# Nanobody substitutions at a mixed charged and nonpolar site on cgi121

A glutamate with an arginine one helical turn away on either side marks this site on cgi121, a subunit of the EKC/KEOPS complex from Schizosaccharomyces pombe. Our binder is a 124-residue nanobody, numbered sequentially rather than by an antibody scheme. All structures and binding effects here are predicted, not measured.

Target sequence: MILPLFPETQVHVFVYENVSNCAAIHEQLISQNPIYDYAFLDAATILYKKQVYSAIIRALEDRRDEQMKTKTIHSEVILSLSPKTEISSAFRQFSMTKKSKNIVVVKIDSKLTEEEEFERLDKLVEGNRVEFSDEELQKLIDFKVLKKNYKLDPSTLENPLASILSSIALRGYS

Starting nanobody: QVQLVESGGGLVQAGGSLRLSCAASGRTFKGYAMAWFRRAPGKEREFVATISWRGGDTFYTDSVKGRFTISRDHAKNTVSLQMNSLRPEDTAVYYCAAEPGYALFDTASEYDYWGQGTRVTVSA

Each variant is made from, and compared with, the best design so far, called the parent sequence. Substitutions are always in the binder.

## Asp57→Asn

Asp57 lies in CDR2, and its contacts are unknown because the starting nanobody cannot be placed reliably. For the Asp57→Asn variant, predicted affinity improves greatly. Asn57 rests against target Leu5 and Phe6 and hydrogen-bonds to target Arg64. Removing a negative charge near target Glu61 probably relieves repulsion. This becomes the parent sequence.

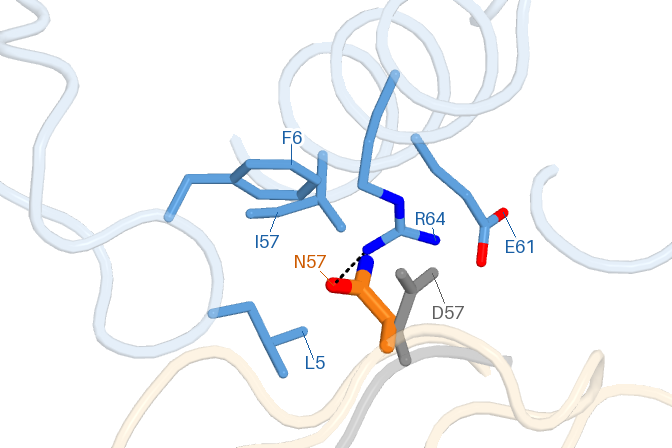
Asp57→Asn, with the old side chain gray, the new one orange, and target residues including Leu5, Phe6, Glu61 and Arg64 blue. In every panel, a dashed line is a polar contact in that particular model; the text goes by what most predictions agree on, which may be fewer bonds.

## Gly56→Glu and Asn57→Ser

In CDR2, both Asn57 and the Gly56 backbone hydrogen-bond to target Arg64. Binding-wise, this variant is predicted to be about unchanged, so the parent sequence stays. Glu56 keeps the backbone bond but sits near the like charges of target Glu61 and Asp65. Ser57 gives up the nonpolar contacts and bonds to target Glu61 and Arg64. Gains and losses may cancel.

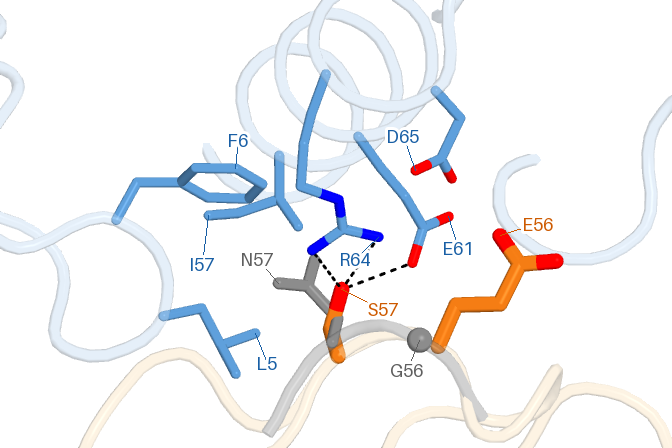
Gly56→Glu and Asn57→Ser near target Glu61, Arg64 and Asp65.

## Thr50→Val and Asn57→Ser

Thr50 in CDR2 grazes target Leu5, which Asn57 also contacts. With these substitutions, the modelled binder appears to bind about as tightly, and neither is kept. Val50 has no stable partner, while Ser57 bonds to target Glu61 and Arg64. Binder Leu104 gains target Ile57 as binder Phe105 loses target Leu3, plausibly an even trade.

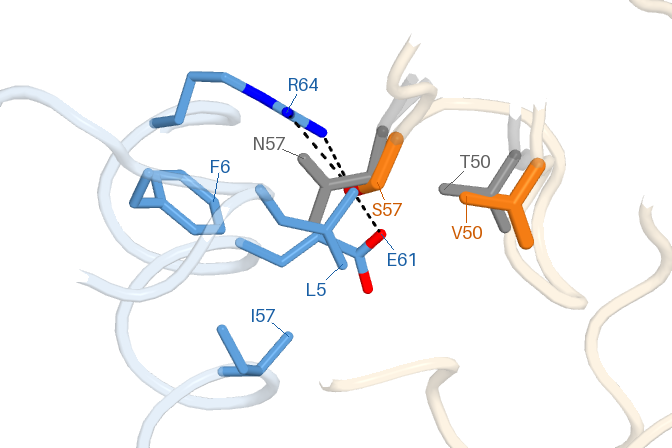
Thr50→Val and Asn57→Ser with target Leu5, Ile57, Glu61 and Arg64.

## Ser52→Asn and Asn57→Ser

Ser52 in CDR2 brushes target Glu61, and Asn57 spans target Leu5, Phe6 and Arg64. Upon substitution, the complex is predicted to form about as readily, and the parent sequence stands. Asn52 remains marginal, which may explain the indifference. Ser57 keeps target Leu5 and bonds to target Glu61 and Arg64.

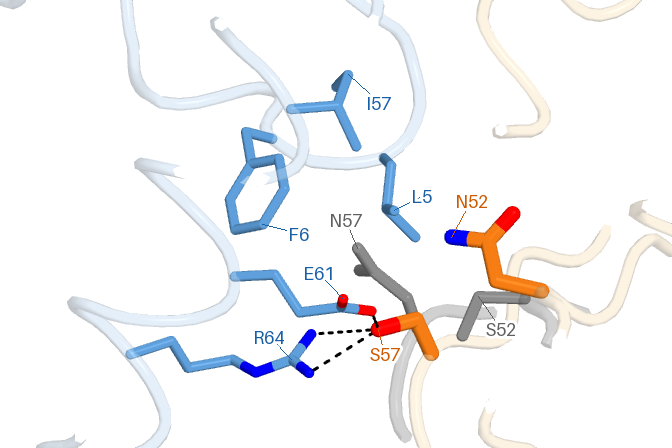
Ser52→Asn and Asn57→Ser with target Leu5, Glu61 and Arg64.

## Thr50→Ser and Asn57→Ser

Both original residues touch target Leu5, Thr50 only lightly. In the presence of the two serines, predicted binding is probably diminished, and they are dropped. Both lose target Leu5, though Ser57 bonds to target Glu61 and Arg64. The contacts resemble those of the Val50 variant and do not explain the difference.

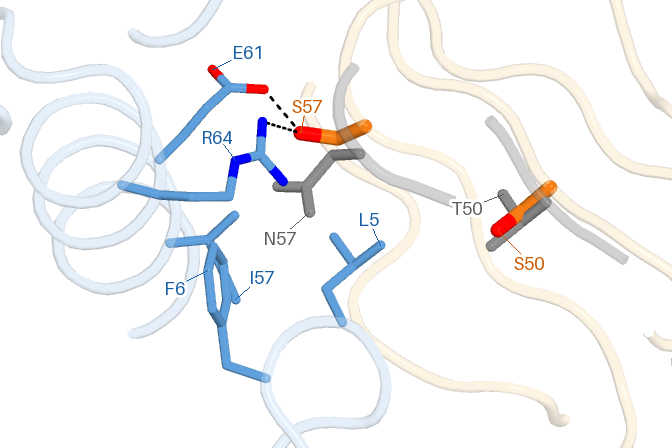
Thr50→Ser and Asn57→Ser with target Leu5, Phe6, Glu61 and Arg64.

## Asn57→Ala

Asn57 still lies against target Leu5 and Phe6 and bonds to target Arg64. For the Asn57→Ala variant, predicted affinity rises sharply. Ala57 trades those contacts for packing against target Glu61, while binder Tyr32 reaches target Ser166 and binder Leu104 reaches target Ile57. A smaller side chain may let the loops seat better, outweighing the lost hydrogen bond. Ala57 is carried forward.

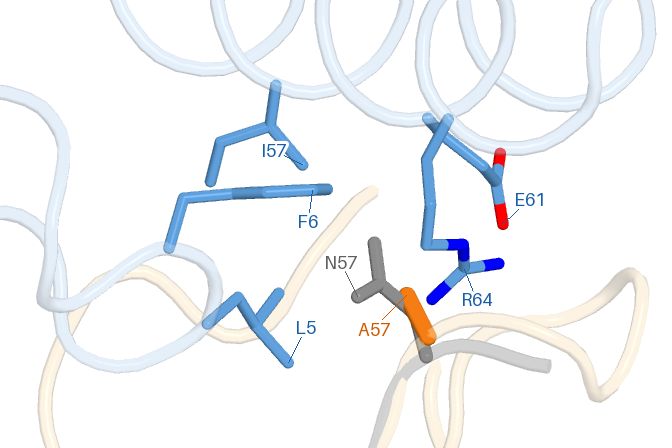
Asn57→Ala among target Leu5, Phe6, Glu61 and Arg64.

## Trp53→Met, Arg54→Asp, Gly56→Gln and Phe105→Val

In CDR2, Trp53 covers target Leu170 and Tyr173, Arg54 forms salt bridges with target Glu61, Asp62 and Asp65, and Gly56 bonds to target Arg64. Phe105 in CDR3 meets target Met1. Binding-wise, the variant is predicted to be severely impaired, and it is discarded. No reliable pose remains. Charge reversal opposite the acidic cluster is a likely cause, but the other substitutions, including the loss of two aromatic rings, may contribute.

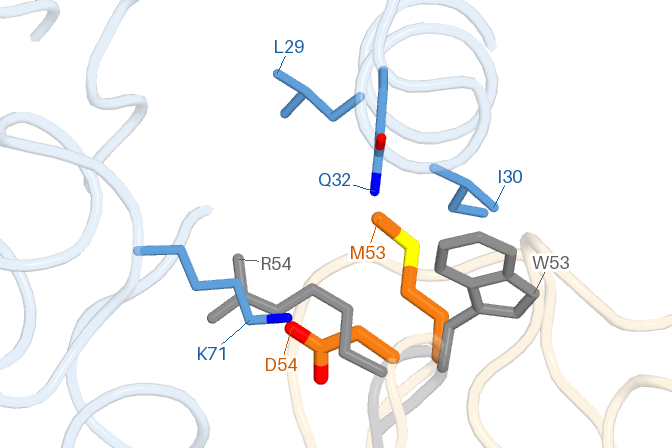
Trp53→Met and Arg54→Asp, with the old binder laid onto the new pose near target Leu29, Ile30, Gln32 and Lys71.

## Arg27→Ser, Gly56→Ser, Ala57→Ser, Leu104→Ile and Asp106→Asn

Arg27 in CDR1 and Asp106 in CDR3 lack stable contacts. Gly56 bonds to target Arg64, Ala57 meets target Glu61, and Leu104 in CDR3 lies across target Lys50, Tyr53 and Ile57. With these substitutions, the binder is predicted to bind more tightly, giving a new parent sequence.

Ser56 and Ser57 each hydrogen-bond to target Glu61 and Arg64. Ile104 loses target Ile57, Asn106 gains target Pro4, and binder Glu99 forms a salt bridge with target Lys50. The richer polar network may help, but no single substitution can be credited.

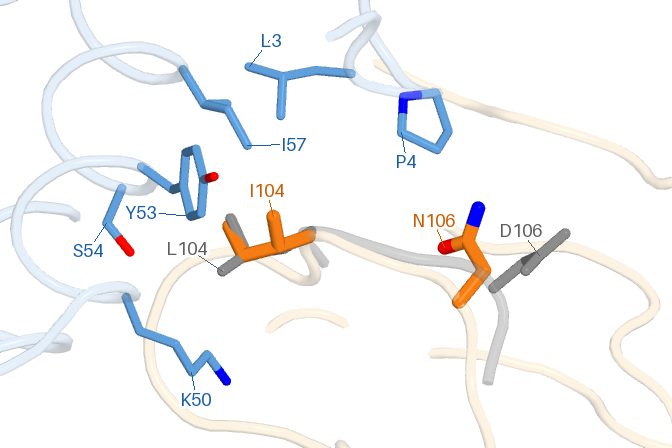
Leu104→Ile and Asp106→Asn with target Pro4, Lys50, Tyr53 and Ile57.

## Ser27→Phe and Gly31→Pro

In CDR1, Ser27 has no stable partner, and Gly31 skims target Ser166, Ala169 and Leu170. In the presence of this pair, modelled binding appears greatly diminished, and the parent sequence stays. Phe27 finds no partner. Pro31 presses against those same target residues, but binder Lys30 loses target Leu170, and binder Ser52 and Arg54 lose contacts with target Glu61. Proline may reshape the loop and shift the binder, although its effect is not isolated.

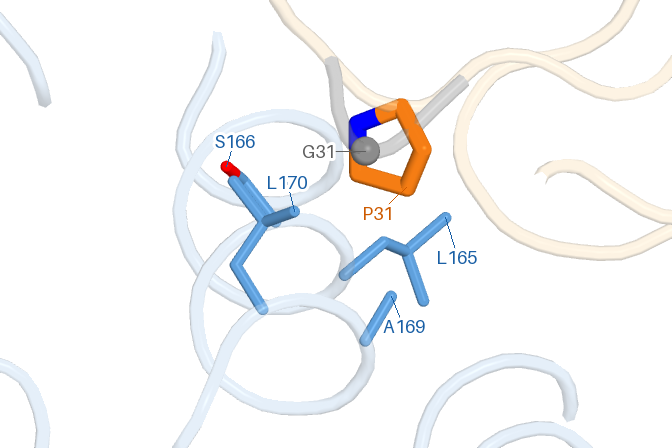
Gly31→Pro beside target Leu165, Ser166, Ala169 and Leu170.

## Ser27→Phe and Tyr32→Phe

Neither CDR1 residue holds a lasting target contact in this parent sequence. For this variant, predicted affinity declines, and it is set aside. Neither phenylalanine engages the target, while binder Arg54 loses its packing against target Glu61. The local contacts offer no explanation.

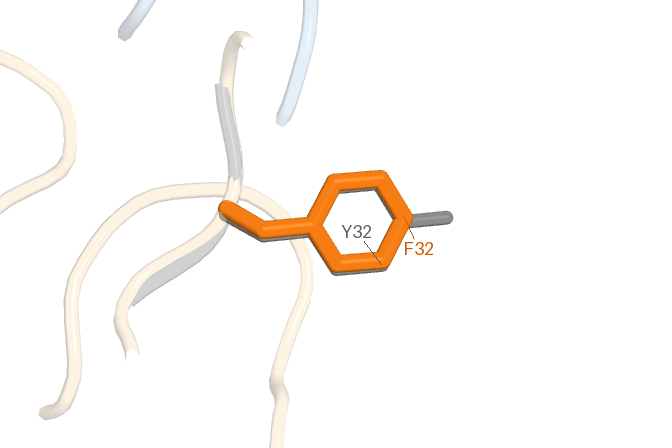
Tyr32→Phe, with no target residue close enough to draw.

## Ser27→Phe and Phe59→Ile

Ser27 is unengaged, and Phe59 in CDR2 rests on target Pro4. Binding-wise, the variant is predicted to be impaired, and it is not kept. Ile59 touches target Pro4 and Leu5, but binder Ser52 and Arg54 again lose contacts with target Glu61. Every Phe27 variant loses that Arg54 packing, so Phe27 could be acting indirectly.

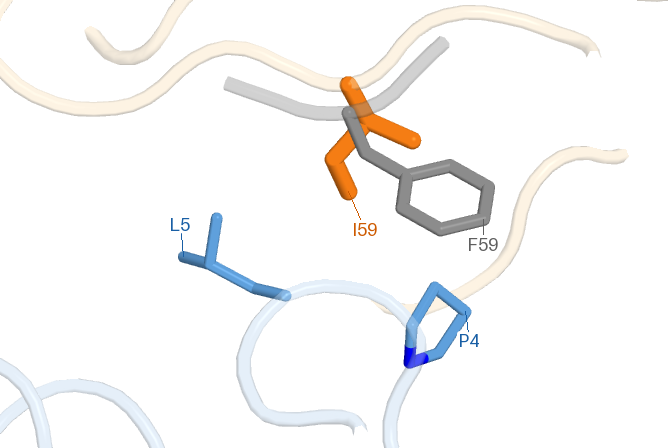
Phe59→Ile beside target Pro4 and Leu5.

## Ser57→Tyr and Phe59→Val

Ser57 bonds to target Glu61 and Arg64, while Phe59 contacts target Pro4. Upon substitution, the complex is expected to form far less readily, and the parent sequence stands. Tyr57 lies across target Glu61, Arg64 and Asp65, bonding to the last, and Val59 meets target Pro4 and Leu5. However, binder positions 52, 56 and 57 all lose hydrogen bonds to target Glu61. The large ring probably crowds this network, though Val59 may share the cost.

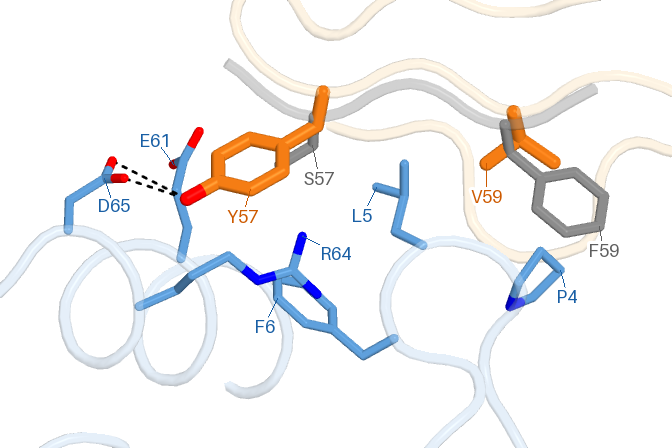
Ser57→Tyr and Phe59→Val with target Pro4, Leu5, Glu61, Arg64 and Asp65.

## Ser27→Arg, Phe105→Tyr and Thr107→Glu

Phe105 contacts target Met1 and Tyr53, whereas Ser27 and the CDR3 residue Thr107 have no stable partners. With these substitutions, the modelled binder appears to bind slightly more tightly, and all are carried forward. Tyr105 adds target Lys50, and binder Arg54 and Ser56 both engage target Asp65. Arg27 and Glu107 remain unengaged. The added contacts may account for the small gain.

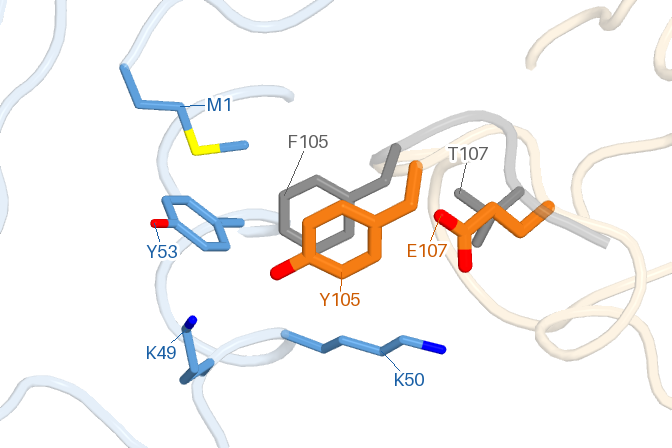
Phe105→Tyr and Thr107→Glu near target Met1, Lys49, Lys50 and Tyr53.

## Ser57→Ala, Glu99→Thr and Asn106→Ser

Ser57 bonds to target Glu61 and Arg64. In CDR3, Glu99 no longer holds a stable contact, and Asn106 only grazes target Pro4. In the presence of these substitutions, predicted binding appears slightly enhanced, making this the parent sequence. Ala57 nestles against target Glu61, Thr99 and Ser106 add no contacts, and binder Tyr105 and Glu110 lose target Lys50. The gain fits alanine's earlier showing, without isolating it.

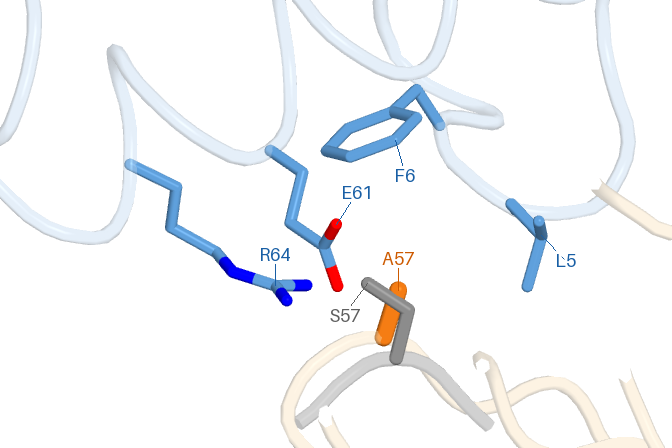
Ser57→Ala among target Leu5, Phe6, Glu61 and Arg64.

## Lys30→Phe and Gly31→Gln

In CDR1, Lys30 leans on target Leu170, and Gly31 skims target Ser166, Ala169 and Leu170. For this variant, predicted affinity falls steeply, and it is discarded. The binder can no longer be placed reliably. As with proline, there may be too little room at position 31, though replacing Lys30 could also matter.

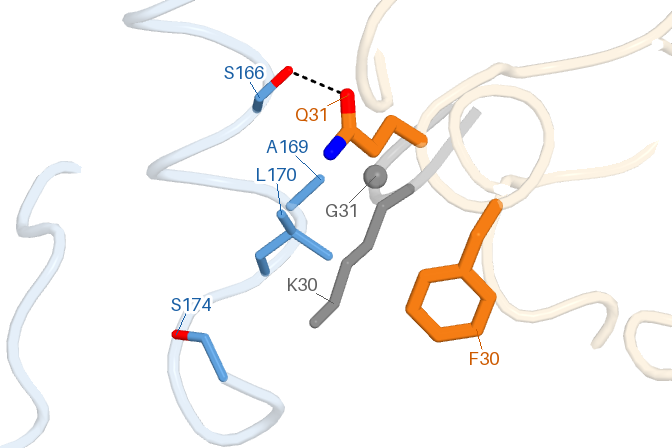
Lys30→Phe and Gly31→Gln with target Ser166, Ala169, Leu170 and Ser174.

## The resulting design

The best design is the Ser57→Ala, Glu99→Thr and Asn106→Ser variant. It has a confidently modelled interface and is predicted to bind far better than the start. Its net substitutions are Gly56→Ser, Asp57→Ala, Glu99→Thr, Leu104→Ile, Phe105→Tyr, Asp106→Ser and Thr107→Glu.

Final sequence: QVQLVESGGGLVQAGGSLRLSCAASGRTFKGYAMAWFRRAPGKEREFVATISWRGSATFYTDSVKGRFTISRDHAKNTVSLQMNSLRPEDTAVYYCAATPGYAIYSEASEYDYWGQGTRVTVSA

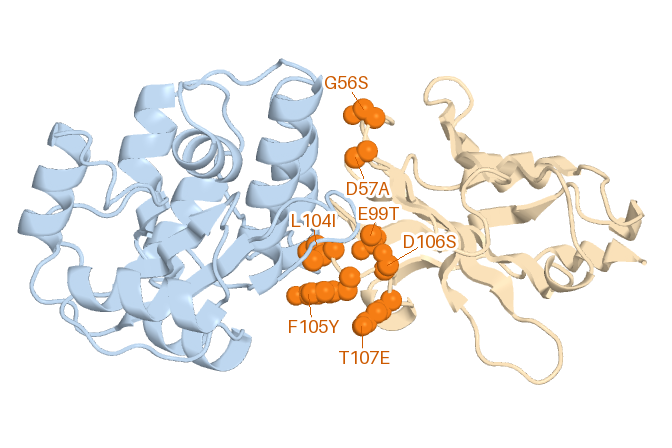
The final complex, with the target pale blue, the binder pale orange, and side chains that differ from the start as orange spheres.

## What cgi121 wants from a binder

The predictions favor a CDR2 that complements the target's acidic helix. Binder Arg54 supplies positive charge to target Asp62 and Asp65, while binder Ser52 and Ser56 hydrogen-bond to target Glu61. The clearest preference, supported by single substitutions, is for a small, uncharged residue at binder position 57, with alanine faring best.

Nonpolar and aromatic contacts surround this center. Binder Lys30 and Trp53 cover target Leu170, and binder Phe59 covers target Pro4 and Leu5. In CDR3, Ile104 and Tyr105 meet target Tyr53, and Pro100 meets target Ala162. Binder Tyr102 reaches broadly across the site and bonds to target Glu61, though its importance rests on contacts alone.

The predictions disfavor aspartate at binder position 57. Less certainly, because these substitutions come in combinations, they also disfavor a bulky ring there, charge reversal at 54, replacement of Gly31, and phenylalanine at 27. They favor preserving the fit around target Glu61 over adding local packing at its expense.